The target is a bacterial DUF2267 domain-containing protein.

Target sequence: MIYGTRADSSIEDRIAAESVRERVFLAVQELCVGRGDVRSRLIPAINTLLPLSASEFPEVLQSDFEWVMSESMKYKSDIPMHRSDLEATMKRIYNSTGEKIAQRIFDMYKAIQDIRGFPLLGNRKPSE

Starting antibody Fv, with heavy and light chains each numbered sequentially: VH: QVQLQESGPGLVKPSETLSLTCTVSGFSISKYTIHWVRQAPGKGLEWLGVIYGLGYPAYNTPFTSRLTISVDTSKNQFSLKLSSVTAADTAVYYCARERGNYFDHWGQGTLVTVSS VL: EIVLTQSPDFQSVTPKEKVTITCRASQSVHRFLHWYQQKPDQSPKLLIKHASFLVSGIPSRFSGSGSGTDFTLTINSLEAEDAATYYCQQNLYPPVTFGQGTKLEIK

In silico complex, binder last:
Amino acid sequence: MIYGTRADSSIEDRIAAESVRERVFLAVQELCVGRGDVRSRLIPAINTLLPLSASEFPEVLQSDFEWVMSESMKYKSDIPMHRSDLEATMKRIYNSTGEKIAQRIFDMYKAIQDIRGFPLLGNRKPSE
Amino acid sequence: QVQLQESGPGLVKPSETLSLTCTVSGFSISKYTIHWVRQAPGKGLEWLGVIYGLGYPAYNTPFTSRLTISVDTSKNQFSLKLSSVTAADTAVYYCARERGNYFDHWGQGTLVTVSS
Amino acid sequence: EIVLTQSPDFQSVTPKEKVTITCRASQSVHRFLHWYQQKPDQSPKLLIKHASFLVSGIPSRFSGSGSGTDFTLTINSLEAEDAATYYCQQNLYPPVTFGQGTKLEIK
């Protein structure tokens, strides 16, 4: 995080929180309105979350995010990259496992709405 | 102060492996992602890849068979290996820091020339 | 892969004039689009993040707008030191891509 003035820091914290919130919203949108079963919808959903780090989330959600990402890429493919592992995992898990991953993403989405505007990086509130 | 510094040999022979290191300081490696980008002489920026914080690499499609990106957290170092190089791999290689989606700091770049 | 197409590729510009550079994405990148300036023999420098937020220390003559697929970088009154190549970048998800660049030169 680049140091700045109080106003600049508050704006940057708000932008970061909104980016996390937007990405989680996009993931939920893929799960709600995408085609196919939950496993096929998880592929684009997880792909929108991939650029996030756990540290960008509120502390109480960080292990949930780590679990979502690790479970979604649990099985490895012959091609050593995230998309191939994600696809391999979605082919190998049961739909019920996919539903648990999707439920966790939705629970994170709900929790983030309660932590409006934030900051996610340890600041107390964005209006300051 | 935030610093990223690329290092490695400036000259690599064709068919060999290009190996670079990005050494970082002034920030926690666990909170940021390091990307590799290159720029051939007179050309634009070409993203090579990243390793995300949970160890999940993502490589640009043309490089998936030749590129390995790794991290040594104890040394604050990111490594890039590109195998089977040709003259087309001659470029300035940059590492760049990302958190919150944009690359806010870039190394100064290191020129790697592939020539016999 | 998300392709970013900039326009124009090159422009020769008189100081004090307004310059507009566009970036079009092959699919929506929402606001996950950023602008960089690169002067000869230098590393890229971040100018604008998330389509429209000016980075601290960048002159206010620079501004950005857009979301989705159509984005614009504007330099309202060009200064001589603004001669550089400008790149847009999307980072919605990998692969991260850059536009082909727009080179601005001073007349």

All structures and binding outcomes here are computational predictions, and none has been measured.

## Mutant 1: heavy Y52M, light L92I

Heavy Y52, lying against target L50 and P51, becomes methionine, and light L92, whose backbone hydrogen-bonds to target R23, becomes isoleucine. The predicted effect on affinity is strongly detrimental. Isoleucine keeps the backbone bond, but methionine only grazes L50 and P51, and the antibody shifts, losing heavy-chain contacts with target E66 and H82. The missing aromatic ring is the likelier cause, though the changes are not separated.

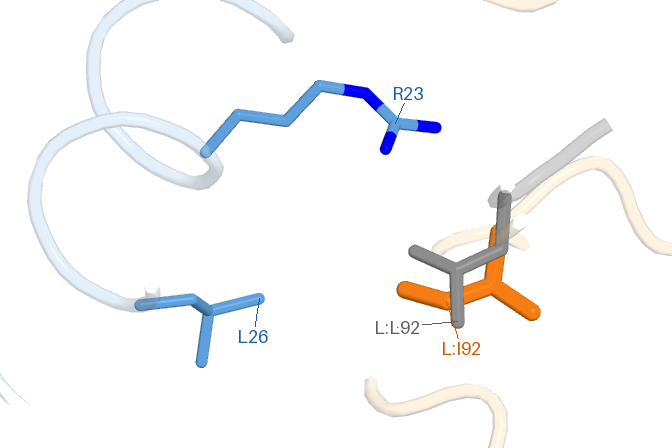
Light L92I beside target R23 and L26, with the old side chain gray, the new one orange and target residues blue. Only one of the repeated predictions is pictured each time, with dashes for its possible hydrogen bonds; the description keeps to bonds found in a majority of the models.

## Mutant 2: heavy Y32H, light F32H

Histidine replaces both heavy Y32, which has no stable contact, and light F32, which rests on target E22 and R23. The expected consequence is greatly weakened binding. No reliable arrangement of the complex emerges, so we can only suspect that a smaller, more polar ring covers those target side chains less well.

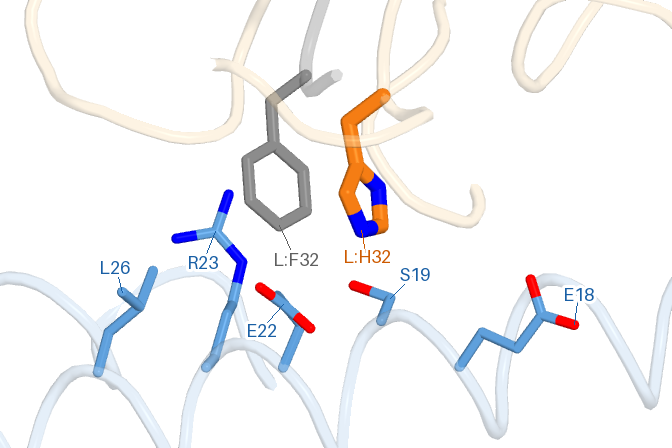
Light F32H with target S19, E22, R23 and L26.

## Mutant 3: heavy R99Y, light R31Y

Heavy R99 hydrogen-bonds to target S55 and leans on E56, while light R31 brushes target E22. Both become tyrosine. Computationally, this mutant binds far less favorably than the starting design. Neither tyrosine finds a steady partner, and heavy P57 and light P94 lose target H82. The bulky rings may disturb how the loops sit.

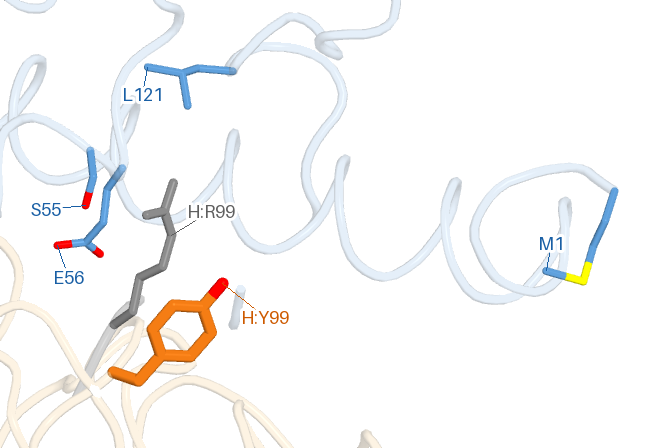
Heavy R99Y with target S55 and E56.

## Mutant 4: heavy Y52L, heavy N101Y

Heavy Y52, on target L50 and P51, becomes leucine, and heavy N101, just reaching target R23, becomes tyrosine. The modelled interaction loses much of its strength, and the starting design stays. There is no dependable placement from which to read contacts; losing one ring or crowding in the other could be responsible.

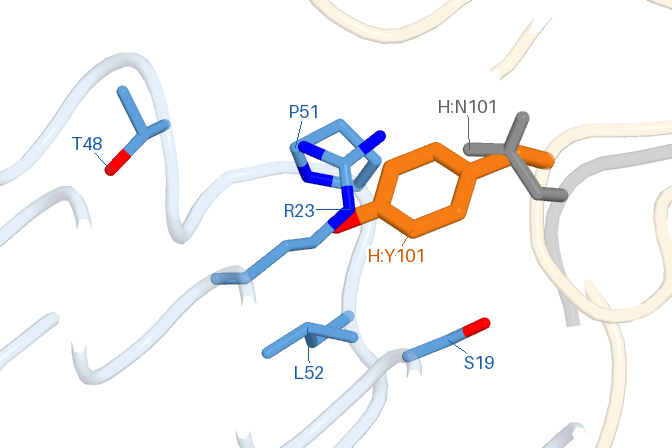
Heavy N101Y, laid onto the earlier design's pose, with target S19, R23, P51 and L52.

## Mutant 5: heavy Y56F, heavy P57T

Heavy Y56, touching target M73, becomes phenylalanine, and heavy P57, bonded backbone to backbone with target H82, becomes threonine. Per the model, recognition probably remains intact. Phenylalanine touches target M69 and M73, while threonine keeps the H82 bond and adds one to the target P80 backbone. The tyrosine hydroxyl looks dispensable, but without an advantage neither change is kept.

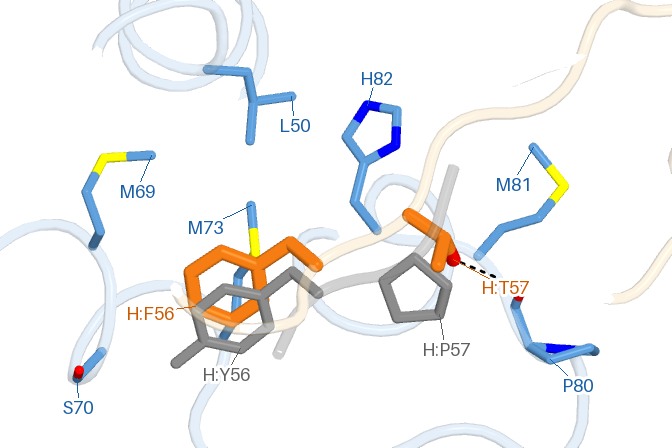
Heavy Y56F and P57T with target M69, M73, P80 and H82.

## Mutant 6: heavy E98L, heavy G100A

Heavy E98, grazing target P51, becomes leucine, and heavy G100, whose backbone bonds to target E56, becomes alanine. No effect on affinity is expected, and neither is retained. Both contacts persist. Heavy R99 trades its packing against E56 for a salt bridge to target D13, and heavy N101 gains hydrogen bonds to target S19 and R23. The contacts do not explain why these additions bring no benefit.

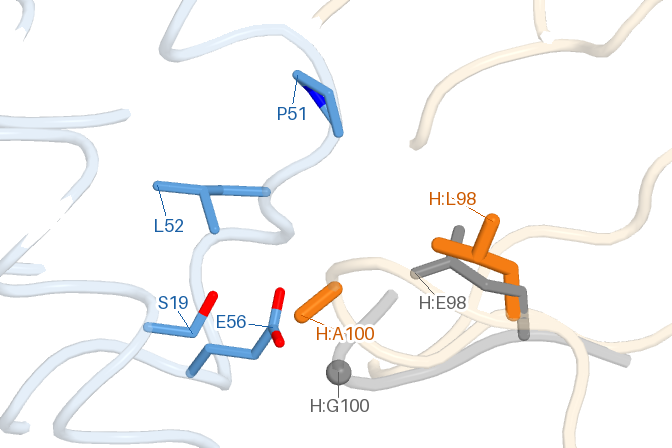
Heavy G100A and E98L with target S19, P51, L52 and E56.

## Mutant 7: heavy N101Q, light F53Y

Heavy N101, marginally in contact with target R23, becomes glutamine, and light F53, without a steady partner, becomes tyrosine. This mutant is computed to bind more favorably than the start and becomes the best design so far.

Glutamine hydrogen-bonds to target S19 and lies along R23, and tyrosine meets target I15, although heavy L54 loses target E66. The extra methylene plausibly lets the amide reach the helix more comfortably. Either change could supply the gain, and both are carried forward.

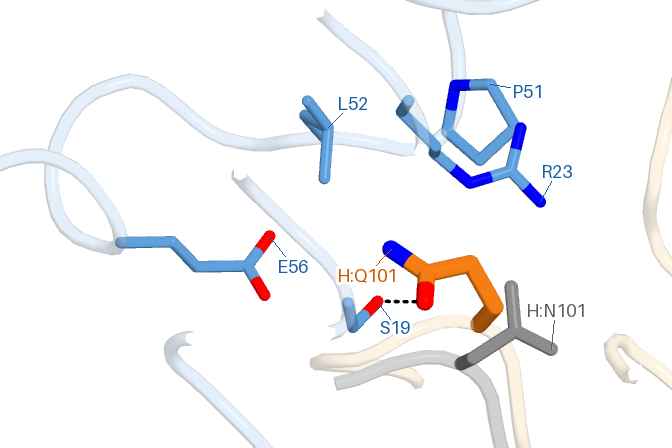
Heavy N101Q with target S19, R23, P51, L52 and E56.

## Mutant 8: heavy Y56T, light Y53R

Heavy Y56, now against target M73 and H82, becomes threonine, and light Y53, on target I15, becomes arginine. The predicted interaction loses strength against the best design so far. Arginine keeps I15 and forms a salt bridge with target E18, but threonine loses H82, and heavy R99 loses its bonds to target S55. A charge pair competing with water may not repay the lost packing.

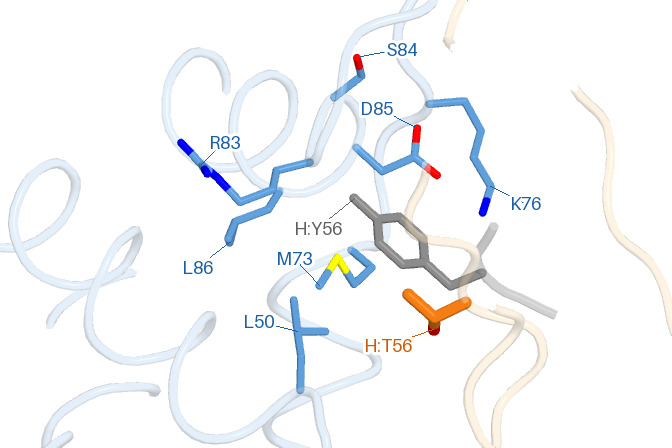
Heavy Y56T with target L50, M73, K76 and D85.

## Mutant 9: heavy R99Y, light F32R

Heavy R99, engaging target S55 and E56, becomes tyrosine, and light F32, covering target E22 and R23, becomes arginine. The model suggests that recognition is severely impaired, and it cannot place the antibody with confidence. Arginine beside target R23 may be repelled, but heavy R99Y also appeared in mutant 3, so the blame is uncertain.

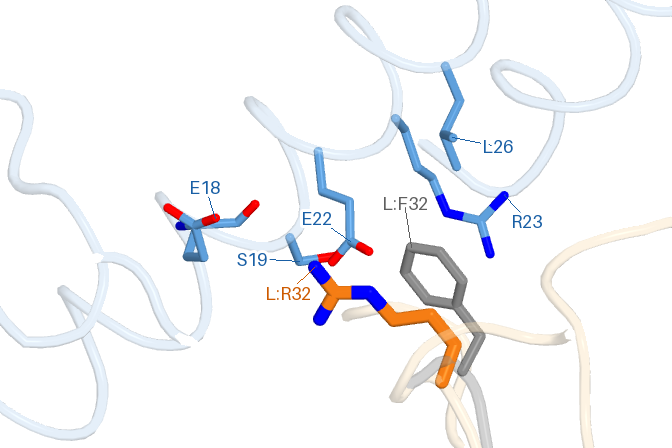
Light F32R, laid onto the earlier design's pose, with target S19, E22 and R23.

## Mutant 10: heavy Y56F, light L92F

Phenylalanine replaces heavy Y56, on target M73 and H82, and light L92, bonded through its backbone to target R23. Predicted affinity is about unchanged, so neither is adopted. Heavy F56 touches target M69 and M73. Light F92 keeps its bond and reaches target L26 and T48, while heavy R99 loses a bond to target S55. Gains and losses may cancel.

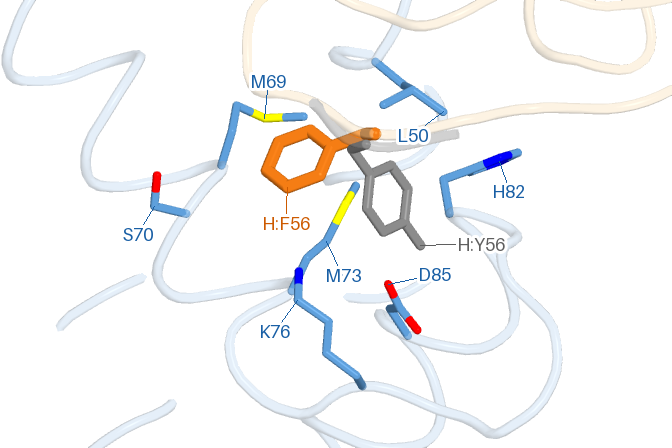
Heavy Y56F with target M69, M73 and H82.

## Mutant 11: heavy R99I, light Y93D

Heavy R99, on target S55 and E56, becomes isoleucine, and light Y93, lying over target N47 and T48, becomes aspartate. The computed consequence is much weaker binding. Isoleucine retains only E56, and aspartate scarcely reaches N47 and T48. Exchanging aromatic cover for a short, charged group is probably costly, though the lost S55 bonds may contribute.

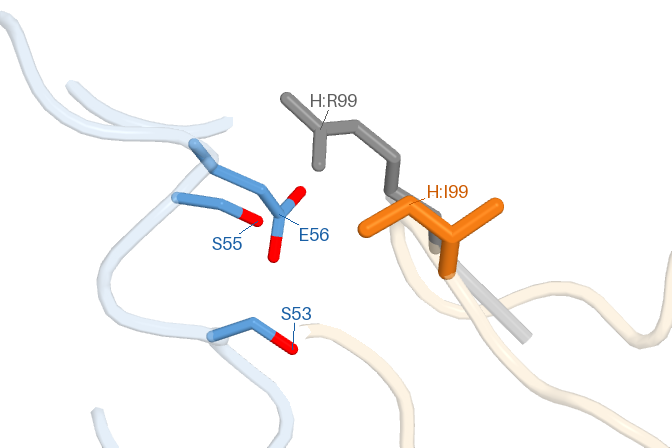
Heavy R99I with target S53, S55 and E56.

## Mutant 12: heavy L54Y, heavy Y56L

Heavy L54, now without a lasting contact, becomes tyrosine, and heavy Y56, on target M73 and H82, becomes leucine. Computationally, binding is comparable to the best design so far, which stays. Tyrosine bonds to the target L50 backbone and touches M69, while leucine contacts target M73 and D85. An aliphatic group may suffice at heavy 56, at least with this neighbor.

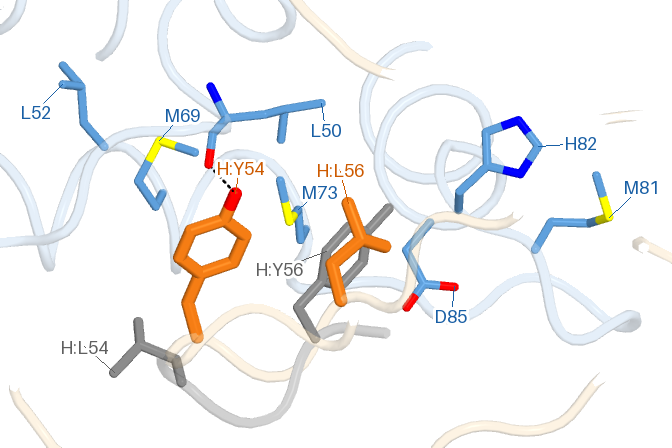
Heavy Y56L and L54Y with target L50, M69, M73 and D85.

## Mutant 13: heavy K31Y, heavy G100H

Heavy K31, against target S55, becomes tyrosine, and heavy G100, backbone-bonded to target E56, becomes histidine. The modelled interaction keeps about the same strength, and the pair is set aside. Both contacts survive, and histidine adds another bond to E56 and packing with target A16 and E56. There seems to be room here, though stripping water from polar groups may offset the gain.

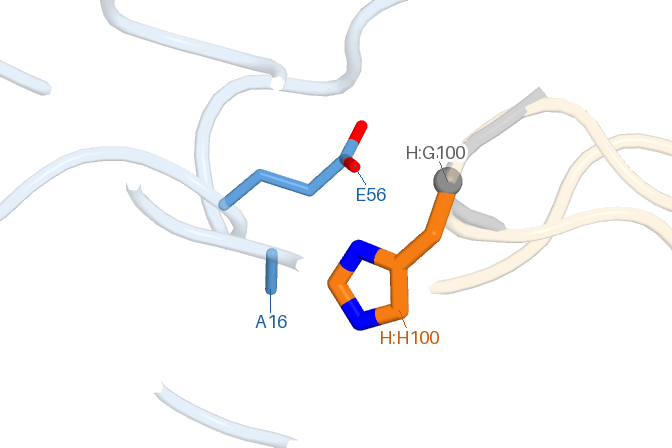
Heavy G100H with target A16 and E56.

## Mutant 14: heavy Y52R, light P94L

Heavy Y52, on target L50, becomes arginine, and light P94, touching target L50 and H82, becomes leucine. Per the model, this probably impairs recognition. Arginine leaves L50 to bond with the target L52 backbone, and leucine keeps only L50. The antibody shifts, and heavy R99 loses its bonds to target S55. All three replacements of heavy Y52 accompany losses, suggesting that its ring suits this hydrophobic spot, although none was tested alone.

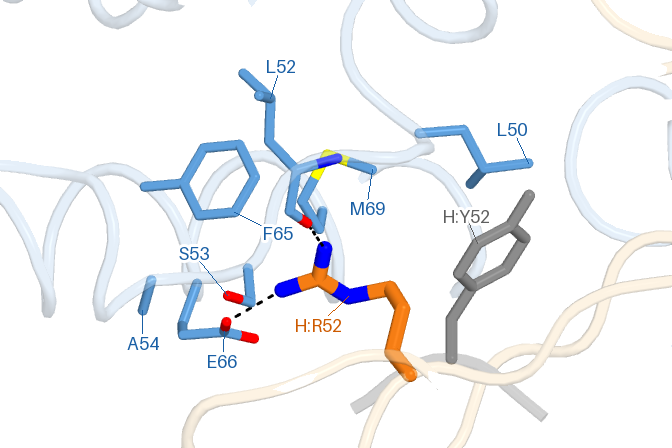
Heavy Y52R with target L50, L52 and M69.

## Mutant 15: heavy K31S, light R31K

Heavy K31, beside target S55, becomes serine, and light R31, skimming target E22, becomes lysine. The expected effect on affinity is negligible, and neither is kept. The serine backbone bonds to target S53, lysine remains marginal at E22, and heavy T64 loses target M81. Both changed side chains appear peripheral.

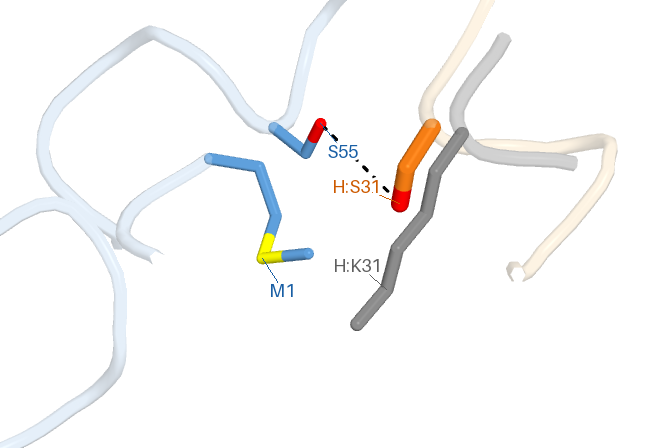
Heavy K31S with target M1 and S55.

## Mutant 16: heavy P57T, light N91A

Heavy P57 becomes threonine and light N91 becomes alanine; their backbones originally bond to target H82 and R23, respectively. The predicted consequence is weakened binding. Alanine keeps its bond, but threonine makes no stable contact, and heavy R99 loses its bonds to target S55. Since mutant 5 tolerated heavy P57T, light N91 may help support the loops, though the background also differs.

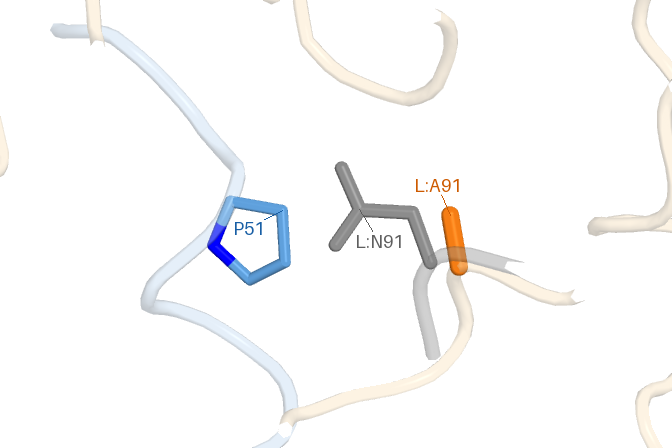
Light N91A with target P51.

## Mutant 17: heavy T33H, heavy R99G

Heavy T33, with no regular contact, becomes histidine, and heavy R99, bonded to target S55 and resting on E56, becomes glycine. Computationally, this mutant binds more favorably than the best design so far, and both changes are kept.

Histidine hydrogen-bonds to the backbone of target P51 and L52 and sits against P51 and S53. Glycine has no steady contact, but heavy Q101 gains a bond to target R23 and packing with P51. Tyrosine and isoleucine at heavy 99 accompanied large losses, yet the arginine is evidently not essential. Glycine may give the loop room, or histidine may compensate for the missing arginine; this pair cannot distinguish the two.

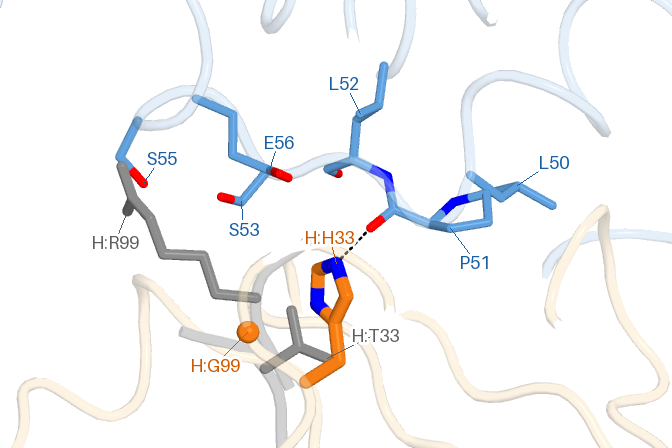
Heavy T33H and R99G with target P51, L52, S53, S55 and E56.

## What the target wants

The overall best is mutant 17, which carries heavy T33H, R99G and N101Q with light F53Y. It is predicted to bind far better than the start, with a confidently modelled interface.

Final sequence: VH: QVQLQESGPGLVKPSETLSLTCTVSGFSISKYHIHWVRQAPGKGLEWLGVIYGLGYPAYNTPFTSRLTISVDTSKNQFSLKLSSVTAADTAVYYCAREGGQYFDHWGQGTLVTVSS VL: EIVLTQSPDFQSVTPKEKVTITCRASQSVHRFLHWYQQKPDQSPKLLIKHASYLVSGIPSRFSGSGSGTDFTLTINSLEAEDAATYYCQQNLYPPVTFGQGTKLEIK

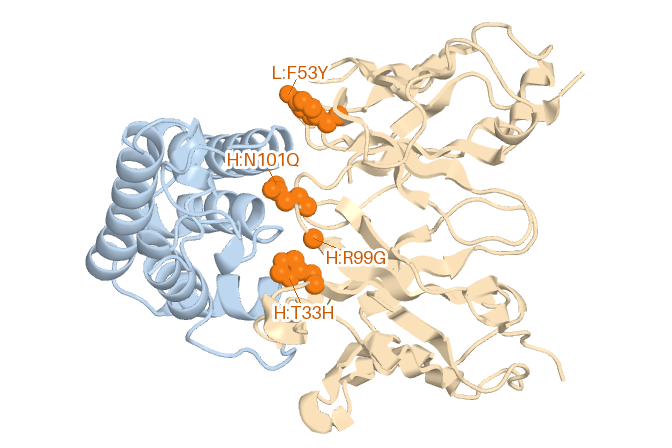
The final complex, with the target pale blue, the antibody pale orange and side chains differing from the start as orange spheres.

The predictions favor polar side chains that reach the target's P51–S53 loop and the neighboring helices. Histidine at heavy 33, paired with glycine at heavy 99, bonds to the loop backbone, and glutamine at heavy 101 links target S19, R23 and E56.

Around these, they favor aromatic cover: heavy Y52 on target L50, light F32 across target S19, E22 and R23, light Y93 on target N47, and light Y53 on target I15. Target M73 appears to accept tyrosine, phenylalanine or leucine at heavy 56. Backbone bonds from light 91 and 92 to target R23 and from heavy 57 to target H82 also hold the modelled interface, as does a salt bridge from light K49 to target E12.

The predictions disfavor mutants that replace heavy Y52, light F32 or light Y93, or put tyrosine or isoleucine at heavy 99, with the caution that every change was tested in a pair. Heavy 31, 54 and 100 tolerate the substitutions tried, but new contacts there bring no predicted gain in binding.